Mutations in a minibinder against an EthD domain-containing protein

Target, an EthD domain-containing protein: MTTEIRTYTLATAAALDAYATVHWQRHIPSLAKYGITTHRVFKELAGVHGMTGPPGAPPAPPAPPPAPQYRLVAIVSYQPGADPAAVTKTYMTSPEFRADMAGFDMSGIVGVSSVFVEAAASDPNA

Starting binder: SKEEQLVAILEKYREELKEAFASGDRDLIRALFRKVIREAAKIGNEEQMRTFLIGLWDIGDEFVPEQKAELMYFLVIEAYEQVEEELAQ

All structures and binding outcomes described here are computed predictions, not experimental measurements.

Design 1. R26→L replaces an arginine on helix 2 that makes no consistent contact with the target in the starting binder, the initial reference. The modelled interface deteriorates, and the mutation is dropped. The variant cannot be placed reliably on the target, so its contacts offer no explanation.

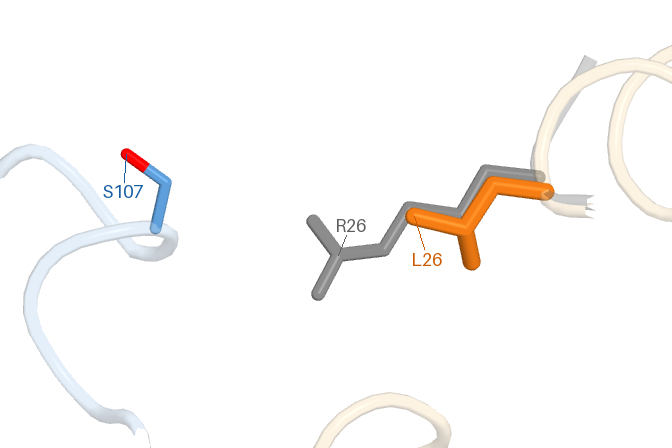
R26→L near target S107, with the variant overlaid on the reference pose, the old side chain in gray, the new one in orange and the target in blue. In every panel, a dashed line is a polar contact in that particular model; some don't hold up in repeat predictions, and the text doesn't count them.

Design 2. Q67→S + A69→L changes a loop glutamine with no lasting target contact and a helix 4 alanine that grazes target V112. The pair brings a predicted gain and becomes the reference. S67 now brushes V112, L69 has no stable partner, and the binder shifts on the target. Binder W57 gains target T93, and binder E70 nears the like-charged target E4. Binder Y73 trades target V112 for K89, while binder Y80 eases away from target R98. The benefit may come from this repositioning, but neither mutation can be credited alone.

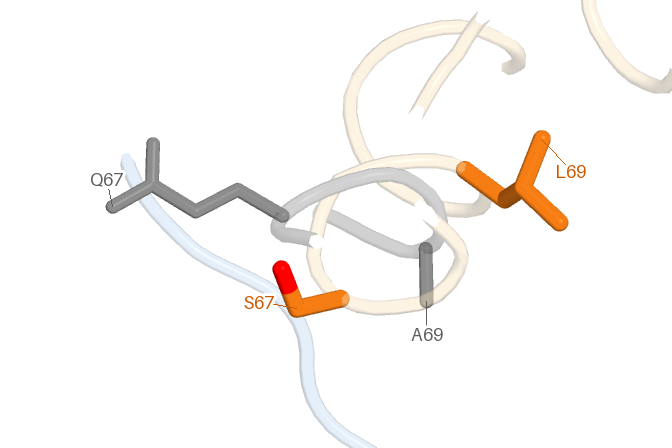
Q67→S + A69→L, with the earlier binder overlaid on the new pose and no target residue near enough to draw.

Design 3. R50→S shortens a helix 3 arginine that rests against target T93 and hydrogen-bonds to its backbone. The mutation is predicted to be tolerated, and the reference stays. Serine only skims T93, and binder E78 loses its hydrogen bond to the backbone of target S107. Neither hydrogen bond seems essential in this setting.

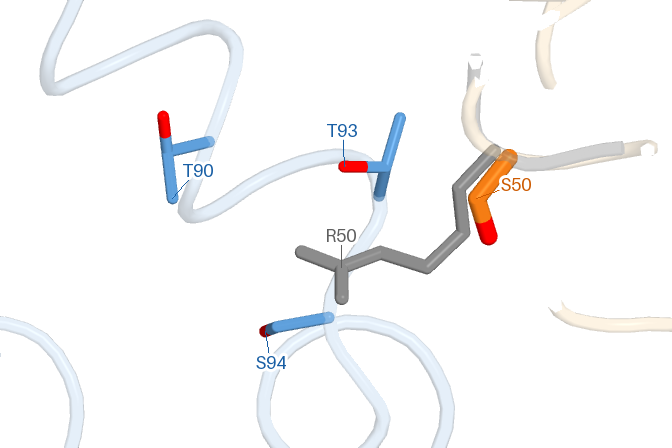
R50→S beside target T90, T93 and S94.

Design 4. E46→A removes a helix 3 carboxylate in marginal contact with target R98. By the score the design is level with the reference, which is retained. Alanine has no regular target contact, and the glutamate was probably too loosely engaged with R98 for its charge to matter.

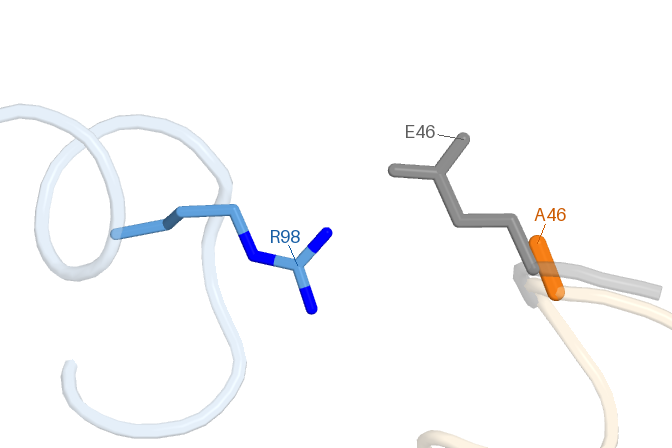
E46→A near target R98.

Design 5. E78→F puts an aromatic ring in place of a helix 4 glutamate that lies against target M106 and S107 and hydrogen-bonds to the S107 backbone. This is expected to hurt, so E78 stays. No dependable binding arrangement emerges for the variant. The ring may be too bulky or too nonpolar for this spot, since design 3 loses the same hydrogen bond without evident cost.

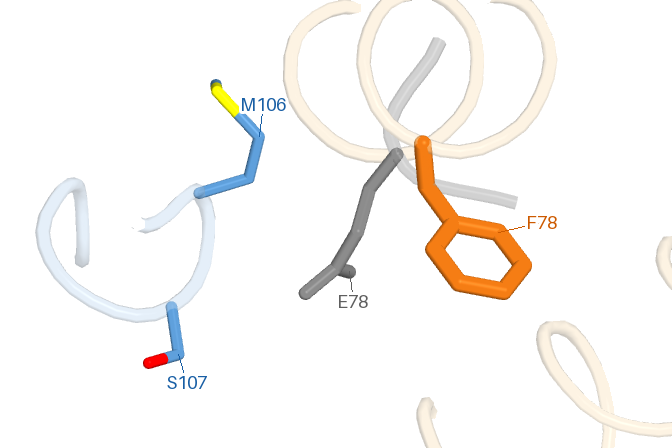
E78→F with target M106 and S107.

Design 6. L71→H exchanges a helix 4 leucine that leans on target V110, in a strand. The modelled interface improves greatly, and this design becomes the reference. Histidine sits farther along the strand, against G111 and V112. Binder E70 settles against target R6 and Y8, and binder Y73 reaches target T88, although binder E78 gives up its hydrogen bond to target S107. The flat, polar ring plausibly suits the backbone exposed at a glycine better than a branched leucine does, helping helix 4 to seat.

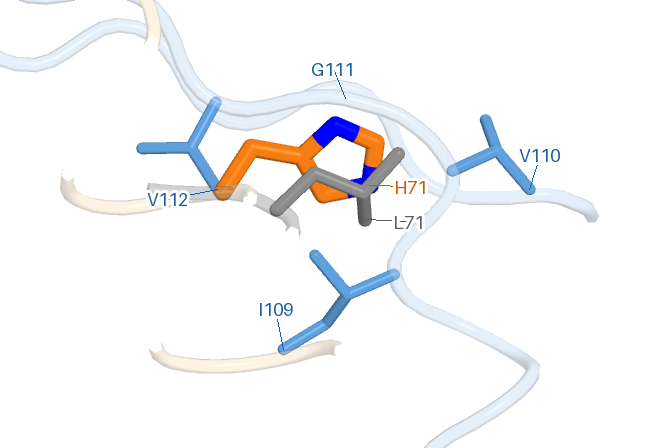
L71→H along target I109, V110, G111 and V112.

Design 7. Y73→H puts a smaller ring on helix 4, where tyrosine lies across T88, K89 and M92 of a target helix. The predicted loss is large, and Y73 is kept. Of those partners, histidine holds only M92. Binder E70 also loses its close fit against target R6 and Y8, and new contacts from binder H71, I77 and E78 do not compensate. Histidine is probably too short to cover the surface that tyrosine spans.

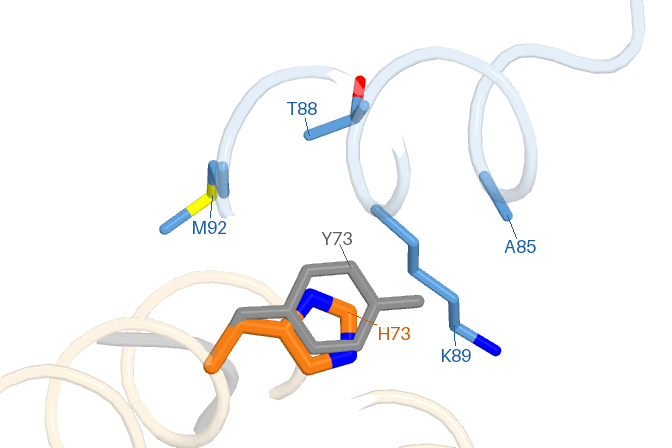
Y73→H with target A85, T88, K89 and M92.

Design 8. W57→Y swaps aromatics on helix 3, where tryptophan contacts target K89, M92 and T93. The result is far inferior by the score and is set aside. Tyrosine keeps K89 and T93 but not M92, a difference that need not be the cause. Its rigid ring and hydroxyl may simply fit poorly against this stretch of target helix.

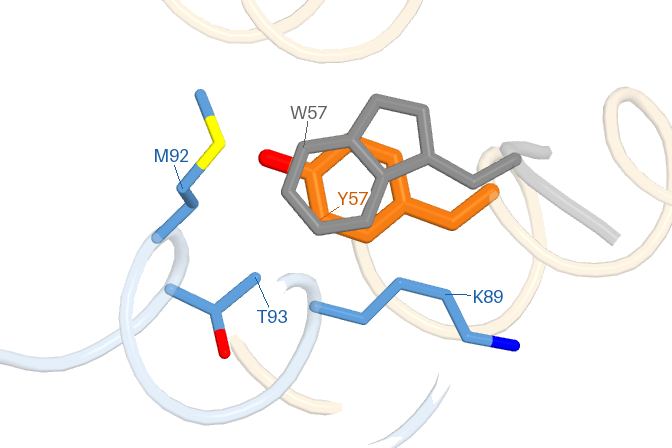
W57→Y facing target K89, M92 and T93.

Design 9. E70→Y + I77→L alters helix 4 in two places. Binder E70 forms a salt bridge with target R6, hydrogen-bonds to Y8 and touches V112, while sitting near the like-charged E4; binder I77 rests on target F97 and M106. The combination is predicted to be damaging and is not adopted. Y70 meets target R6, T88 and V112 without the polar bonds, L77 adds target M92, and binder H71 picks up target V110. Losing the salt bridge and hydrogen bond may outweigh any relief from charge repulsion, though the effects of the two mutations cannot be separated.

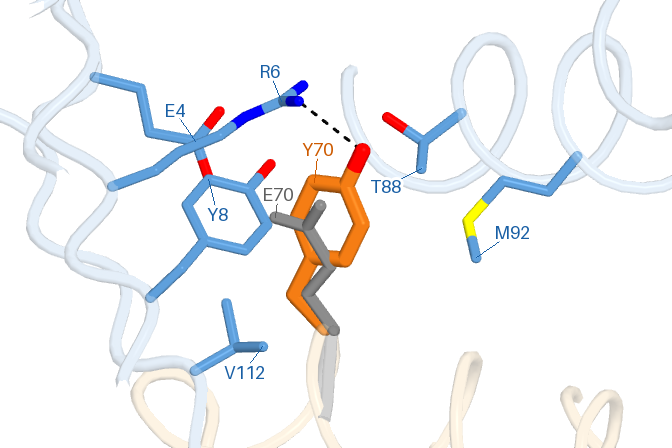
E70→Y among target E4, R6, Y8, T88, M92 and V112.

Design 10. E84→D trims a methylene from the helix 4 glutamate that forms a salt bridge with target R98. A predicted loss follows, and the reference keeps E84. Aspartate has the same charge but makes no sustained contact, which suggests that the bridge needs the reach of glutamate.

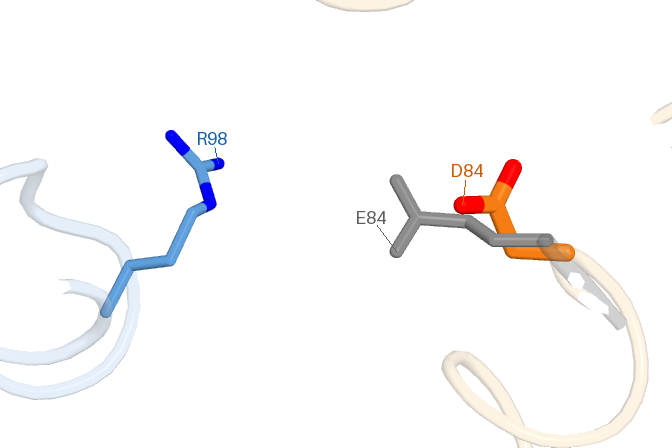
E84→D near target R98.

Design 11. F74→N + E81→D changes two helix 4 residues. The phenylalanine nestles among target Y8, M92, F97, M106, I109 and V112, whereas the glutamate only grazes M106. The modelled interface deteriorates sharply, and both mutations are discarded. N74 retains only M106, and D81 remains as peripheral as its predecessor. The likeliest cause is that a small polar amide cannot fill this hydrophobic pocket, although neither mutation is tested alone.

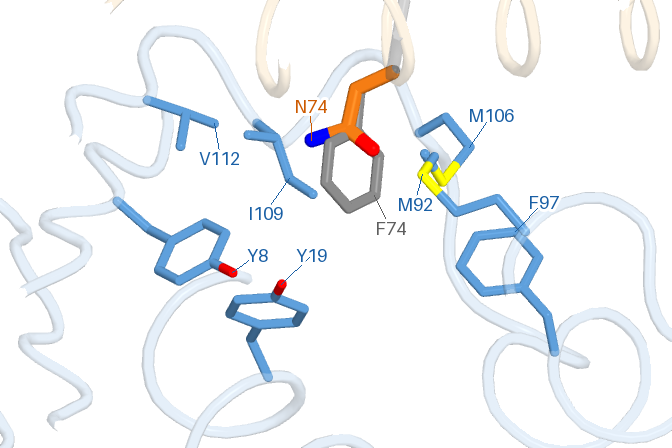
F74→N among target Y8, Y19, M92, F97, M106, I109 and V112.

Design 12. W57→M substitutes a flexible side chain for the tryptophan lying against target K89, M92 and T93. The predicted gain is large, making this the reference. Methionine keeps K89 and T93. Binder R50 adds a hydrogen bond to the target T90 backbone and a contact with S94, while binder I77 moves from target F97 to T93. Tyrosine in design 8 has the same partners as methionine, so the lost M92 contact cannot explain their opposite outcomes. A slim, adaptable, nonpolar chain may let helix 3 settle in a way that neither ring allows.

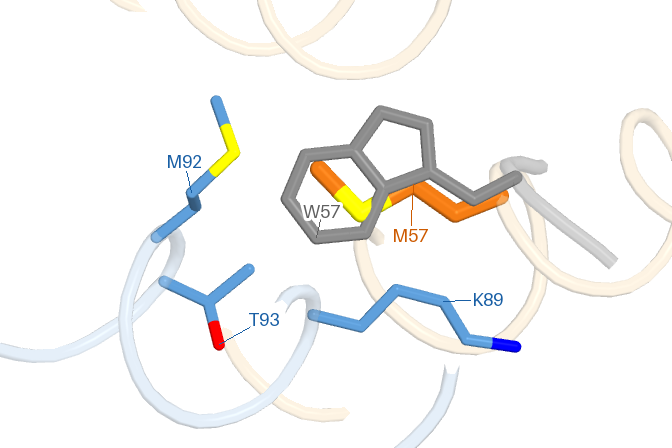
W57→M facing target K89, M92 and T93.

Design 13. E81→W places a large aromatic where glutamate makes glancing contact with target M106. The prediction is essentially unchanged, and the reference stands. Tryptophan spreads over target F97, R98, M101 and M106, and binder R50 gains a hydrogen bond to target T93. The contacts do not explain why this extra coverage yields no benefit.

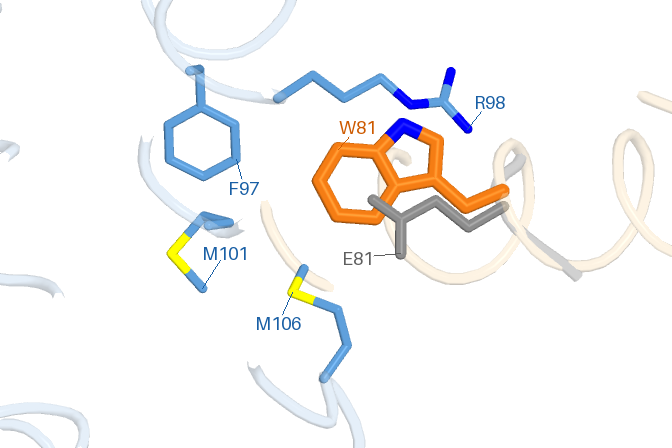
E81→W with target F97, R98, M101 and M106.

Design 14. I77→F + Y80→Q enlarges the isoleucine touching target T93 and M106 and replaces a helix 4 tyrosine that skims target R98. Together they are neutral by the score and are not carried forward. F77 contacts target F97, R98, M101 and M106, while Q80 stays at the fringe of R98. Binder F74 gains target M101, and binder E81 forms a salt bridge with R98. This area seems to accept a larger side chain without rewarding it, unless the two mutations offset each other.

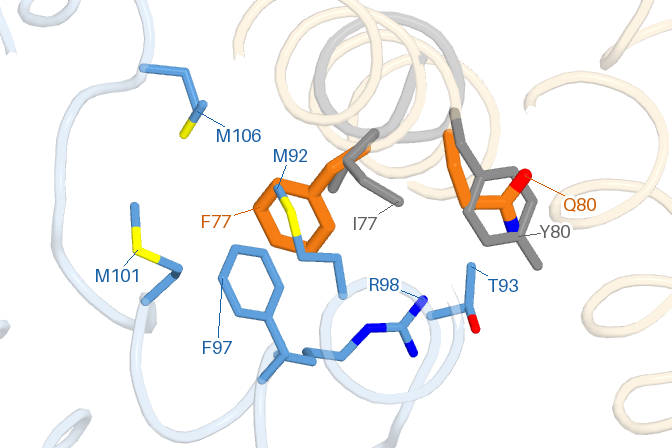
I77→F + Y80→Q with target M92, T93, F97, R98, M101 and M106.

Design 15. Y80→V puts a small branched residue in place of the same tyrosine at the edge of target R98. It is expected neither to help nor to hurt, leaving the reference in place. Valine also just brushes R98, and binder I77 returns from target T93 to F97. The ring at position 80 apparently contributes little.

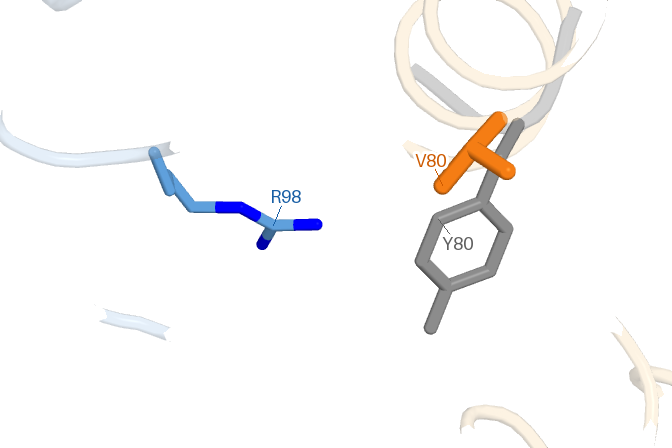
Y80→V near target R98.

Design 16. D61→L + Y73→D replaces a helix 3 aspartate salt-bridged to target K89 and the tyrosine covering target T88, K89 and M92. The pair is predicted to be severely damaging and is dropped. The variant's position on the target is too uncertain to assign contacts. Both mutations remove a partner of K89, and D73 would bring a charge toward nonpolar M92. Design 7 suggests that losing the tyrosine could be enough, so the share due to D61→L is unknown.

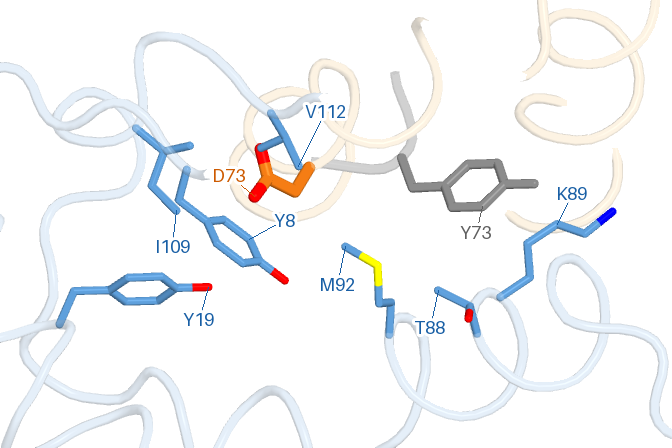
Y73→D, with the variant overlaid on the reference pose, among target Y8, Y19, T88, K89, M92, I109 and V112.

Design 17. I54→V shortens a helix 3 isoleucine that sits against target T93. The modelled interface fares about the same, and I54 is retained. Valine still reaches T93. Binder R50 moves toward target P95, giving up its close fit against T93 and S94 and its bond to the T90 backbone. The smaller aliphatic residue appears sufficient, and the exact placement of R50 again seems unimportant.

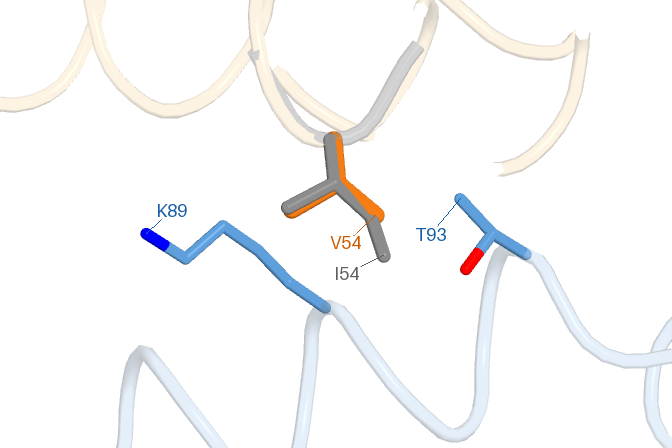
I54→V beside target K89 and T93.

Design 18. Y80→F removes the hydroxyl from the tyrosine that lightly contacts target R98. There is no clear predicted gain or loss, and the reference is unchanged. Phenylalanine makes the same faint contact, consistent with a peripheral position that also accepts valine.

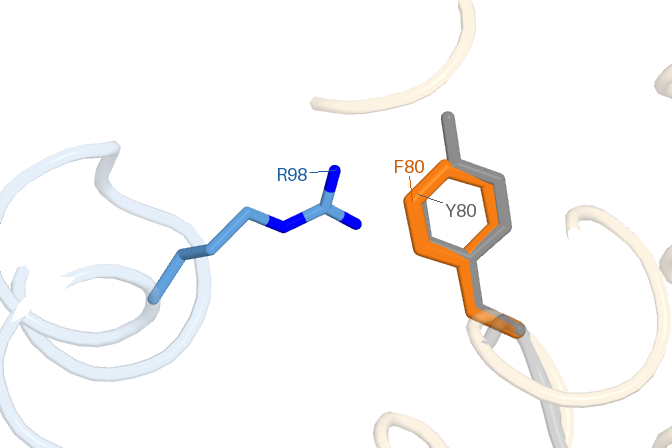
Y80→F near target R98.

The best design overall is design 12, which carries Q67→S + A69→L + L71→H + W57→M. It is far superior to the starting binder by the score, and its interface is predicted with confidence.

Final binder: SKEEQLVAILEKYREELKEAFASGDRDLIRALFRKVIREAAKIGNEEQMRTFLIGLMDIGDEFVPESKLEHMYFLVIEAYEQVEEELAQ

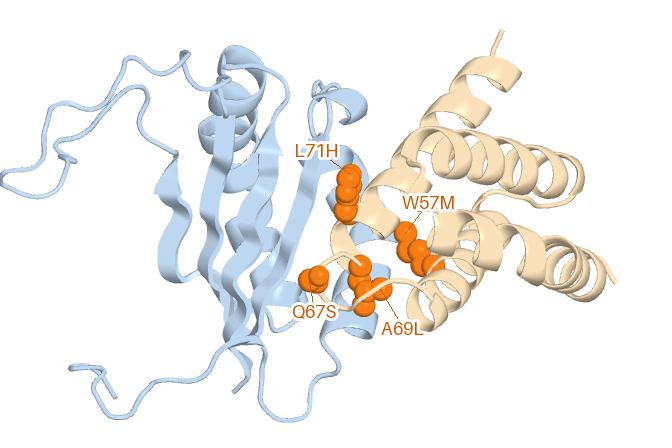
The whole final complex, with the target in pale blue, the binder in pale orange and the side chains that differ from the start as orange spheres.

The predictions favor a binder whose helix 4 spans the target's strands and helices. At its center, binder F74 fills the hydrophobic pocket formed by target Y8, M92, F97, M106, I109 and V112, and binder Y73 lays a large ring across target T88, K89 and M92. The clearest predicted gains from single mutations come from histidine at position 71, against target G111 and V112, and flexible methionine at position 57, against target K89 and T93. Binder S67 and L69 are favored as a pair, and in the final model the S67 backbone hydrogen-bonds to that of target S114.

Around this center, the models favor acidic residues facing the target's basic ones: binder E70 with target R6, binder D58 and D61 with target K89, and binder E84 with target R98. Only E84 is tested alone, and it appears to need its full length. Binder R26, which bonds to the target V110 backbone in the final model, is preferred over leucine, and binder E78 over phenylalanine. Binder positions 46, 50, 54, 80 and 81 are more forgiving, and added bulk toward target F97 and M101 brings no predicted benefit.

The predictions argue against tryptophan and especially tyrosine at binder position 57, a smaller polar residue at 73, and a shorter acid at 84. On the weaker evidence of paired mutations, they also argue against a small polar residue at 74 and against removing the carboxylate at 70.